User: The target is a DUF7343 domain-containing protein: MKTYYAPGNGNGRENTAVVLKTLKPEERSIVNVLDAHGGTYLQKYITREAGLSRLKTHRMVAALSERGIVQVEKYGNTNQVKLAKWFHDGMHQP
The starting binder is this nanobody: QVQLQESGGGLVQAGGSLRLSCAASGNTSGLYIMGWYRQAPGKEREFVAAIFRTGDTAYADSVKGRFTISRDNAKNTVYLQMNSLKPEDTAVYYCASLNDGYWGQGTQVTVSS

Computed backbone of the complex, before any changes:
Amino acid sequence: MKTYYAPGNGNGRENTAVVLKTLKPEERSIVNVLDAHGGTYLQKYITREAGLSRLKTHRMVAALSERGIVQVEKYGNTNQVKLAKWFHDGMHQP
Amino acid sequence: QVQLQESGGGLVQAGGSLRLSCAASGNTSGLYIMGWYRQAPGKEREFVAAIFRTGDTAYADSVKGRFTISRDNAKNTVYLQMNSLKPEDTAVYYCASLNDGYWGQGTQVTVSS
Repeated sequence: MKTYYAPGNGNGRENTAVVLKTLKPEERSIVNVLDAHGGTYLQKYITREAGLSRLKTHRMVAALSERGIVQVEKYGNTNQVKLAKWFHDGMHQP
Repeated sequence: QVQLQESGGGLVQAGGSLRLSCAASGNTSGLYIMGWYRQAPGKEREFVAAIFRTGDTAYADSVKGRFTISRDNAKNTVYLQMNSLKPEDTAVYYCASLNDGYWGQGTQVTVSS
């Protein structure tokens, strides 16, 4: 049974803030690049803009995906990386 | 579509221990990040601890070293082991899915001096 007195939008912002504090610097850079591009971007471009190696970007994106922070979909010879909706929404809640 | 049920609250003396449980039911496949919040009377709710599906954890500074969060994925259950309890830990403790925004009804923890 779930309760209905818990705050809505405030919970999303609060939950996202908790998760943001757990990010390694390089993971935070990837999240920031994604956010700058509306929450979705190609992994090959994330590599360039985050200033990381291709291998490190791959590892960090995989780690973020396993934690439920991003979703990854194959897109030609690269990946499309998308911030999870709950996380992206929480970053932009007033 | 997900229900969270806390248990294990009660009255305990300062310095004592309690273990809270949070059983999840329904469509639990999307529970990536589970955690505990608490709210004392007249105060804002505060974050206590979180655990990712990967096993990674995060803690509020006020509970680090005293509280341990864990999960048993086979039972869809999250635990909060609370040691070295203080009167300041007195609150209603809520289990939550941080990524979905589901909440339990809360369980009262009272720590007497």
How does it sit?

Advisor: All structures and binding effects here come from computation, not measurement. Numbering is sequential along each chain, not by an antibody scheme.

The binder's framework residues Tyr37, Arg45 and Phe47 meet a target helix at Glu14, Asn15 and Val18, with Arg45 salt-bridged to Glu14. In the binder's CDR1 loop, Tyr32 lies against target Arg67 and Gly68, and Ile33 against target Trp86. In CDR2, Phe52 covers target Val19, Thr22 and Arg67, while Thr54 meets target Glu66. In CDR3, Leu98 rests on target Asn15 and Val18, its backbone hydrogen-bonding to Asn15, and Asn99 touches target Trp86.

User: Are the binder edits Tyr32Asn, Phe52Tyr and Asn99Tyr together neutral for binding?

Advisor: No, they are predicted to be detrimental. Asn32 hydrogen-bonds to the target's Arg67 backbone but loses Gly68. Tyr52 hydrogen-bonds to target Thr22 but loses Val19, and Tyr99 keeps target Trp86. The new bonds may not repay the lost packing. The starting design stays.

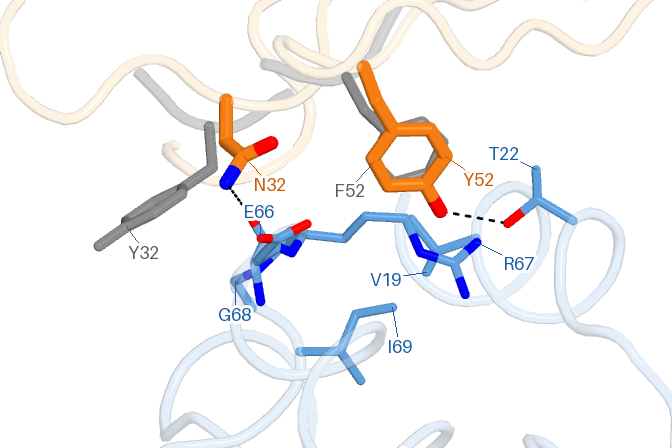
Phe52Tyr and Tyr32Asn near target Val19, Thr22 and Arg67, with old side chains gray, new ones orange and target residues blue. These views use one predicted model apiece and draw its polar contacts as dashes; the description keeps to bonds found in a majority of the models.

User: Could Phe52Asp, Thr54Ser and Asn99Pro cost the binder some grip?

Advisor: Yes, the predicted grip loosens sharply, with no reliable placement on the target. Burying a charge where Phe52 covered target Val19 could be costly, though the other edits may contribute.

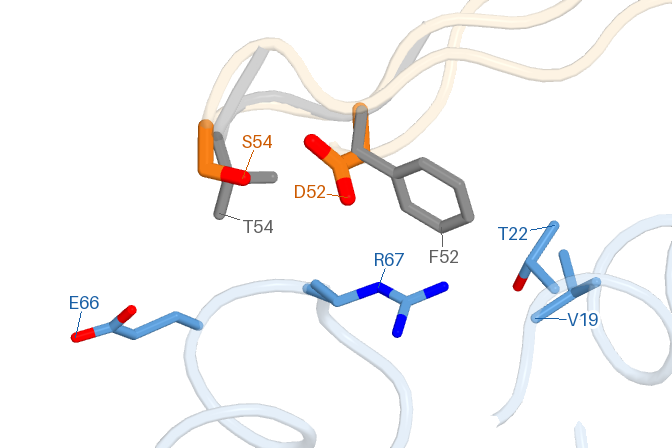
Phe52Asp and Thr54Ser overlaid on the earlier pose, near target Val19, Thr22 and Glu66.

User: If Tyr32Thr and Phe52Met were the only differences, would binding remain the same?

Advisor: No, predicted binding falls steeply, and the pose becomes uncertain. Both rings flanking target Arg67 disappear, perhaps removing flat surfaces that suit arginine.

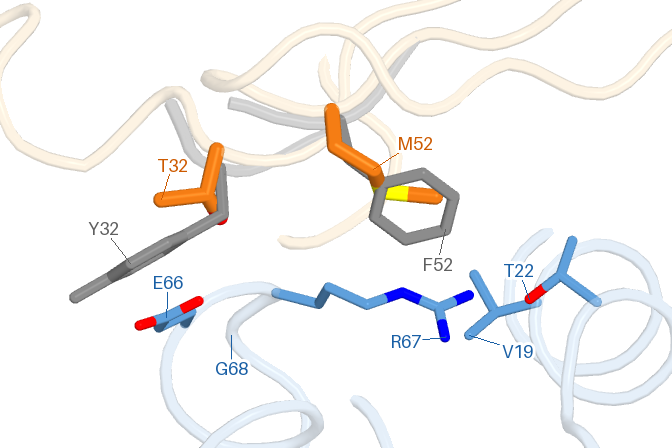
Phe52Met and Tyr32Thr overlaid on the earlier pose, near target Val19 and Arg67.

User: Is Ile33Asp a neutral edit?

Advisor: No, it is predicted to be very detrimental by itself, leaving no dependable pose. Ile33 lay against target Trp86, whose largely nonpolar ring probably makes a poor partner for a carboxylate.

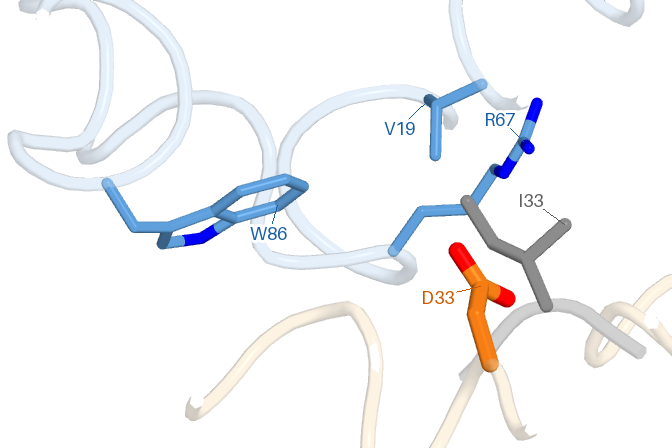
Ile33Asp beside target Val19, Arg67 and Trp86.

User: Could Thr54Arg and Ser97Gln loosen the grip?

Advisor: Yes, the modelled grip loosens greatly, and no clear pose emerges. Thr54 met target Glu66, and Ser97 grazed target Asn15. The longer replacements may crowd these sites.

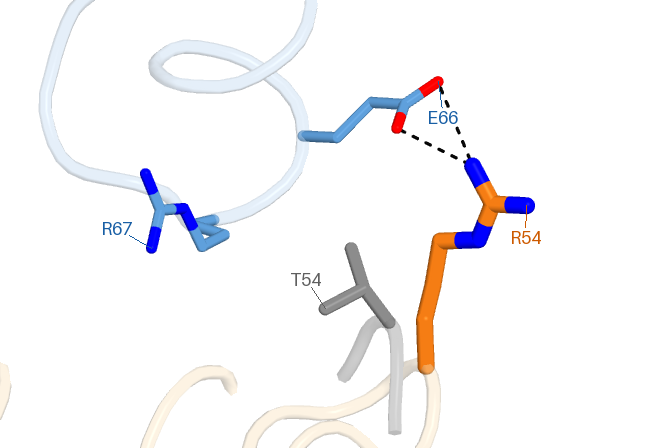
Thr54Arg beside target Glu66 and Arg67.

User: With only Phe52Leu and Leu98Ile, would binding stay the same?

Advisor: No, it is predicted to drop heavily, without a trustworthy pose. Both sites stay hydrophobic, so shape may matter: Leu52 lacks a ring, and Ile98 branches close to the backbone that bonded to target Asn15.

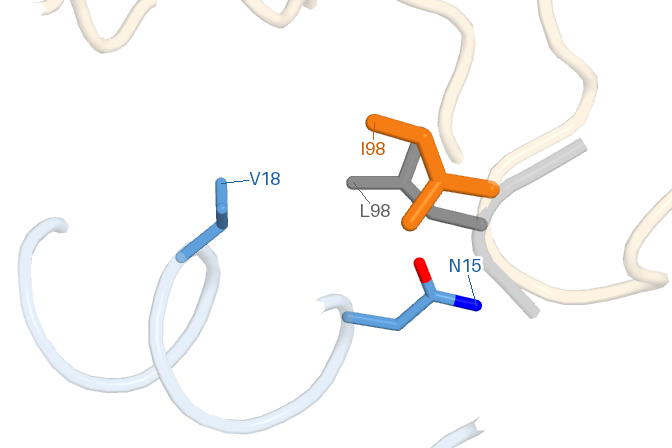
Leu98Ile beside target Asn15 and Val18.

User: Are Tyr32Phe, Leu98Pro and Tyr102Ser neutral?

Advisor: No, the prediction is much worse, and placement is unresolved. Proline restricts the backbone and has no amide hydrogen, which could disturb the fit at target Asn15, but this step doesn't isolate it.

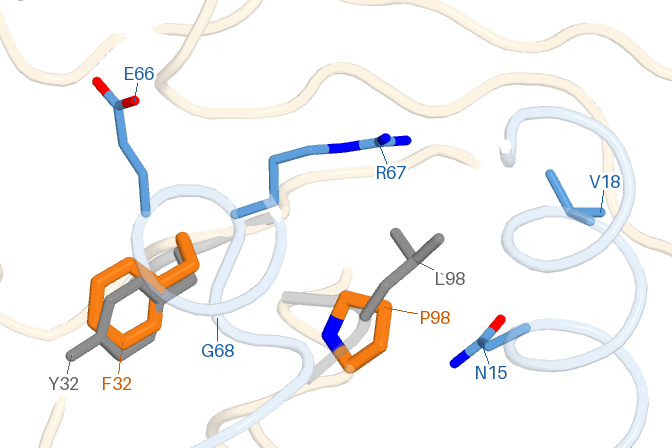
Tyr32Phe and Leu98Pro near target Asn15, Val18 and Arg67.

User: Could Arg53Lys, Leu98Phe and Tyr102Thr cost some grip?

Advisor: No, the predicted grip tightens. Phe98 keeps target Asn15 and Val18 without the backbone hydrogen bond, while binder Tyr37 gains one to Asn15's backbone. Positions 53 and 102 make no lasting contact before or after. The larger ring may fill the site better, though credit belongs to the set. All three edits enter the best design so far.

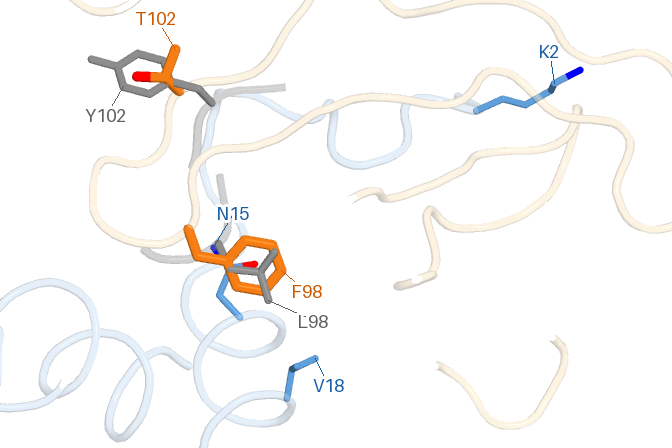
Leu98Phe and Tyr102Thr with target Lys2, Asn15 and Val18.

User: If Phe52Pro and Phe98Leu were the only differences from that design, would binding hold steady?

Advisor: No, predicted binding decreases greatly, with no settled pose. Leu98 allowed a pose in the starting design, so suspicion falls on Pro52, which removes the ring over target Val19 and constrains CDR2.

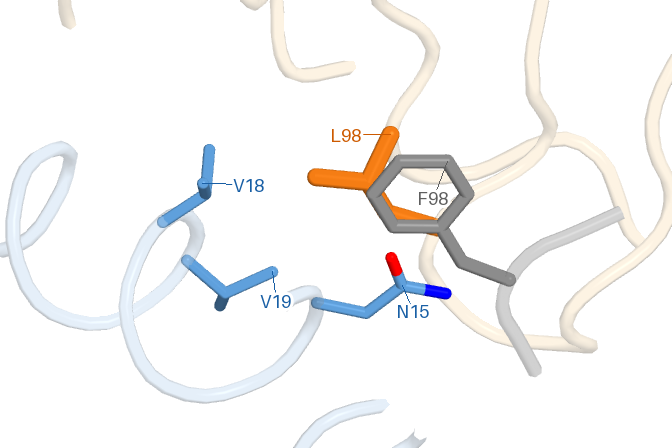
Phe98Leu beside target Asn15, Val18 and Val19.

User: Are Phe98Tyr and Gly101His neutral?

Advisor: No, they are predicted to be detrimental. Tyr98 keeps target Asn15 and trades Val18 for Val19 and Trp86, which His101 also reaches. The binder shifts, picking up target Gly8 and Lys2, apparently without making up for the old fit.

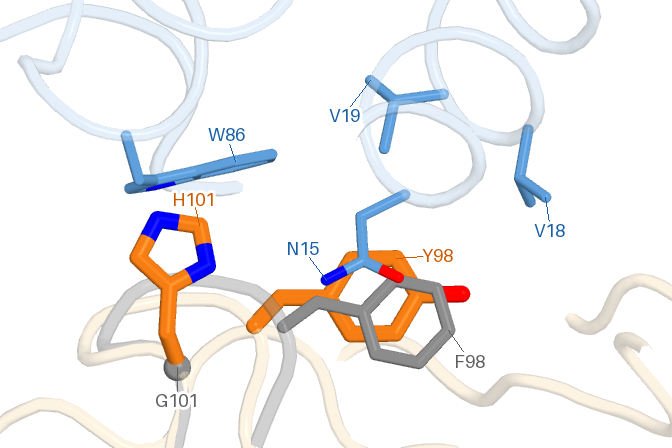
Phe98Tyr and Gly101His near target Val18 and Trp86, with the old binder overlaid on the new pose.

User: Could Lys53Arg, Thr54Asn and Phe98Leu weaken the hold?

Advisor: Yes, the modelled hold weakens and the binder moves. Arg53 brushes target Glu66, and Asn54 adds target Arg67. Leu98 recovers its backbone bond to target Asn15, while binder Tyr37 loses its bond to that residue's backbone. This fits a preference for Phe98 without proving it.

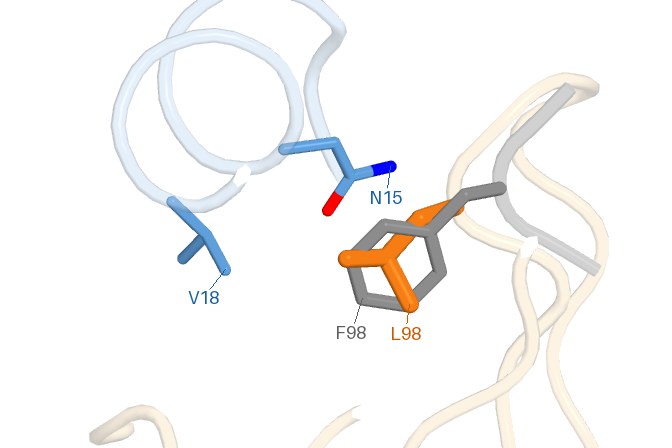
Phe98Leu beside target Asn15 and Val18.

User: If Asn99Glu were the only difference, would binding remain the same?

Advisor: No, predicted binding increases greatly. Glu99 lies against target Trp86, as Asn99 did. Binder Phe98 now also reaches target Val19 and Trp86, and binder Tyr32 reaches target Glu66, although Tyr37's bond to the target's Asn15 backbone goes. No salt bridge appears, so the benefit may come from better seating of the loops. Glu99 joins the best design so far.

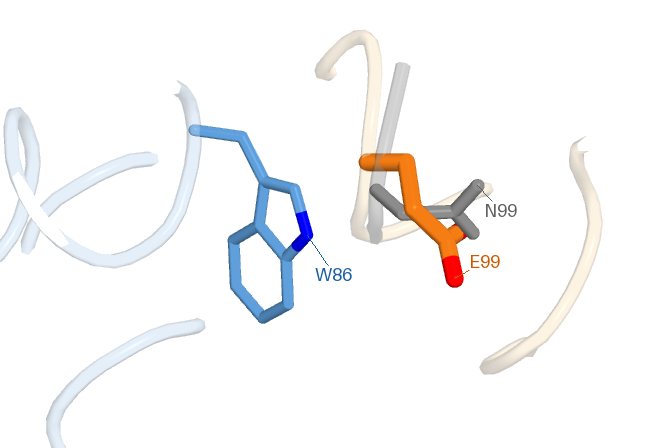
Asn99Glu beside target Trp86.

User: Are Glu99Met, Asp100Glu and Thr102His neutral?

Advisor: No, they are predicted to be highly detrimental. Met99 keeps target Trp86 and His102 settles on target Tyr5, while Glu100 makes no lasting contact. Binder Phe98 loses target Val19 and Trp86, suggesting that its neighbors influence its seating.

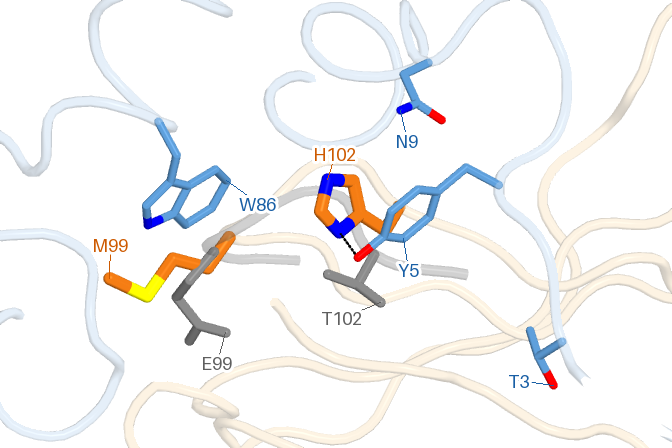
Thr102His and Glu99Met with target Tyr5 and Trp86.

User: Could Ala50Leu and Thr102Gln cost some grip?

Advisor: No, the computed grip tightens. In CDR2, Leu50 lightly touches target Val18, Val19 and Thr22, where alanine only grazed Val18. Gln102 gives up faint contacts with target Thr3 and Tyr5. The pose shifts: binder Ile33 gains target Val19 and Phe98 loses target Trp86. Fuller nonpolar cover of the helix may help, though neither edit is isolated. Both enter the best design so far.

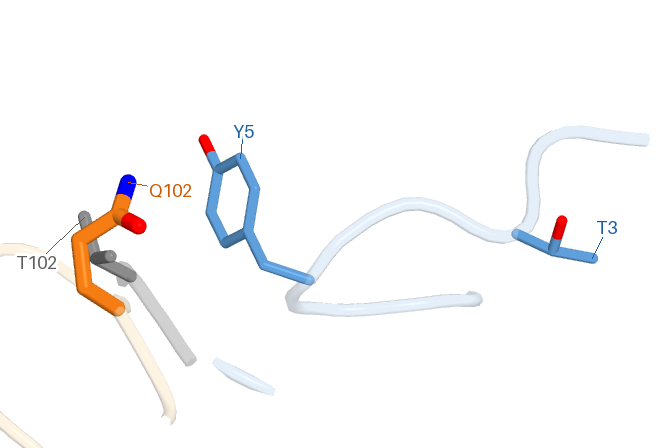
Thr102Gln near target Thr3 and Tyr5.

User: With only Thr54Asp, Glu99Tyr and Gln102Tyr, would binding be unchanged?

Advisor: No, predicted binding falls sharply. Binder Asp54 and Asp56 form salt bridges with target Arg67, Tyr99 adds target Gly68, and Tyr102 skims target Tyr5 and Ala6. However, the binder shifts and Phe98 leaves target Val19, which may outweigh those gains.

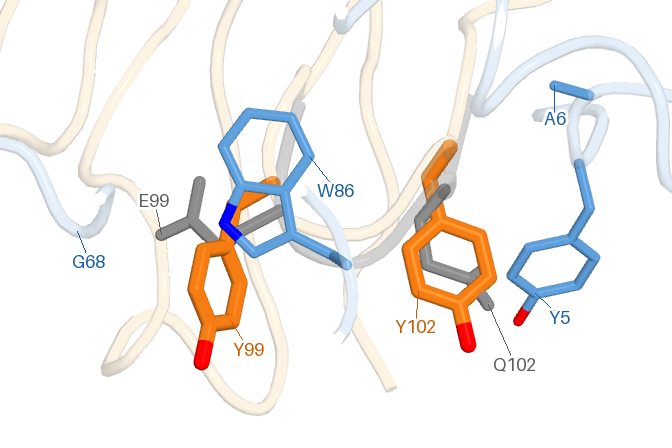
Gln102Tyr and Glu99Tyr with target Tyr5, Gly68 and Trp86.

User: Are Tyr32Arg, Phe98His and Gln102Thr neutral?

Advisor: No, the predicted harm is large. Arg32 keeps target Gly68 but loses Glu66 and Arg67, possibly repelled by the latter. The more polar His98 loses both target valines and the backbone bond to Asn15 that Phe98 makes in the best design so far. Thr102 has no stable contact.

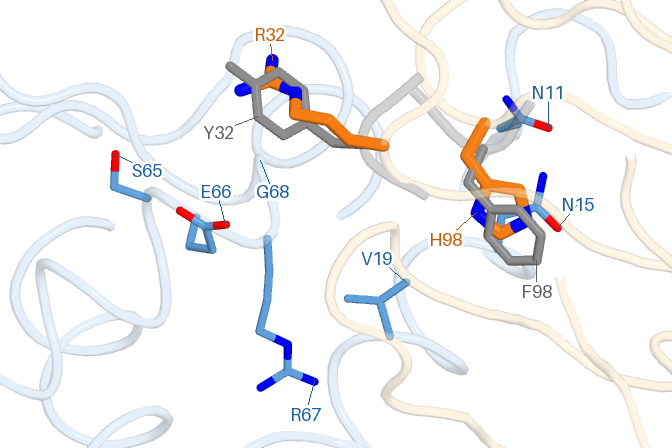
Phe98His and Tyr32Arg near target Asn15, Val19 and Arg67.

User: Could Ile33Val, Glu99Trp and Asp100Ser loosen the grip?

Advisor: Yes, the predicted grip loosens considerably. The shorter Val33 only grazes target Val19 and Trp86, and Ser100 stays off the target. Trp99 spreads onto target Gly68, Gln71 and Ala84, and its bulk may cause the accompanying shift. Binder Phe98 loses target Val18 and its backbone bond to Asn15.

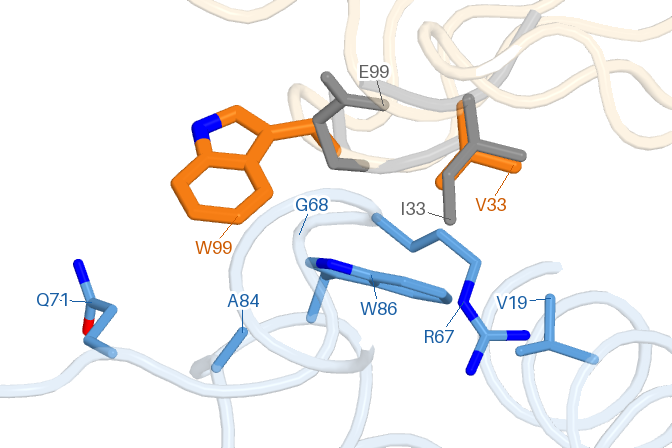
Glu99Trp and Ile33Val near target Val19, Gln71 and Trp86.

User: If only Tyr32Gln, Phe98Tyr and Gln102Tyr differed, would binding remain the same?

Advisor: No, modelled binding decreases greatly. Gln32 merely brushes target Glu66, Arg67 and Gly68. Tyr98 keeps target Asn15 and Val18 but loses Val19, and Tyr102 skims target Pro7. Thinner packing at 32 and 98 is a plausible cause.

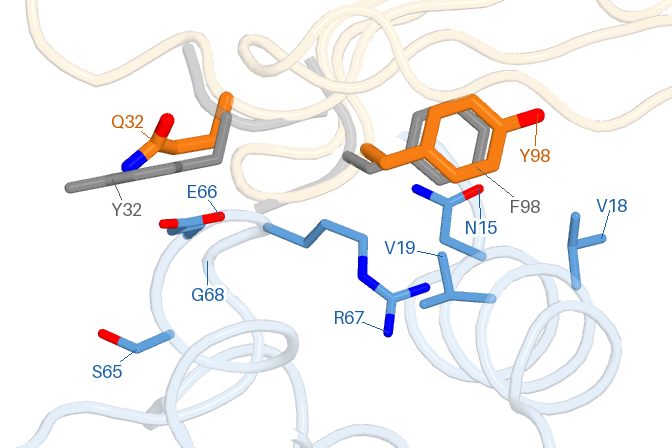
Phe98Tyr and Tyr32Gln near target Val19, Glu66 and Arg67.

User: Are Tyr32Leu and Ser97Ala neutral?

Advisor: No, they are predicted to be detrimental. Leu32 only grazes target Arg67 and Gly68, and binder Phe52 loses target Val19. Ala97 brushes target Asn15 as serine did. Leucine seems a poor substitute for the ring.

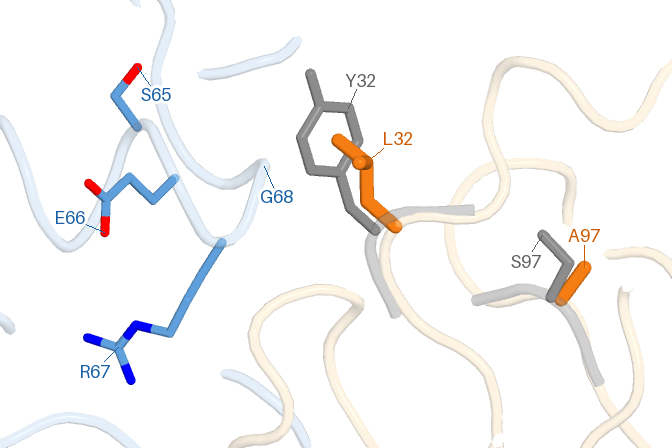
Tyr32Leu and Ser97Ala, with target Glu66, Arg67 and Gly68.

User: Which design is best overall?

Advisor: The one carrying Ala50Leu, Arg53Lys, Leu98Phe, Asn99Glu and Tyr102Gln. It is predicted to bind far better than the start, with a confidently modelled interface.

Its sequence is: QVQLQESGGGLVQAGGSLRLSCAASGNTSGLYIMGWYRQAPGKEREFVALIFKTGDTAYADSVKGRFTISRDNAKNTVYLQMNSLKPEDTAVYYCASFEDGQWGQGTQVTVSS

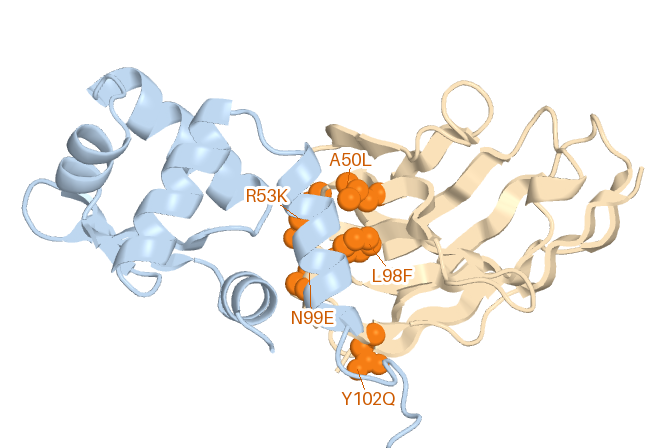
The final complex, with the target pale blue, the binder pale orange and side chains differing from the start as orange spheres.

User: What does this target want from a binder?

Advisor: The predictions favor nonpolar cover of the target's Val18 and Val19, supplied by binder Phe98, Phe52, Ile33 and Phe47, with light help from Leu50. They favor the binder's Tyr32 and Phe52 rings against target Arg67, and a small Thr54 beside target Glu66. At target Trp86 they favor binder Ile33 and Glu99, the latter being the only gain traced to a single edit. Binder Tyr37 and Arg45 provide polar anchors at target Asn15 and Glu14, though neither is varied.

The predictions disfavor aspartate at binder position 33. With less certainty, because the edits come in groups, they disfavor replacing Tyr32 or Phe52, putting proline at 52, 98 or 99, polar rings at 98, and bulky aromatics at 99. Extra hydrogen bonds or salt bridges are not favored when they come at the expense of packing on the target's valines.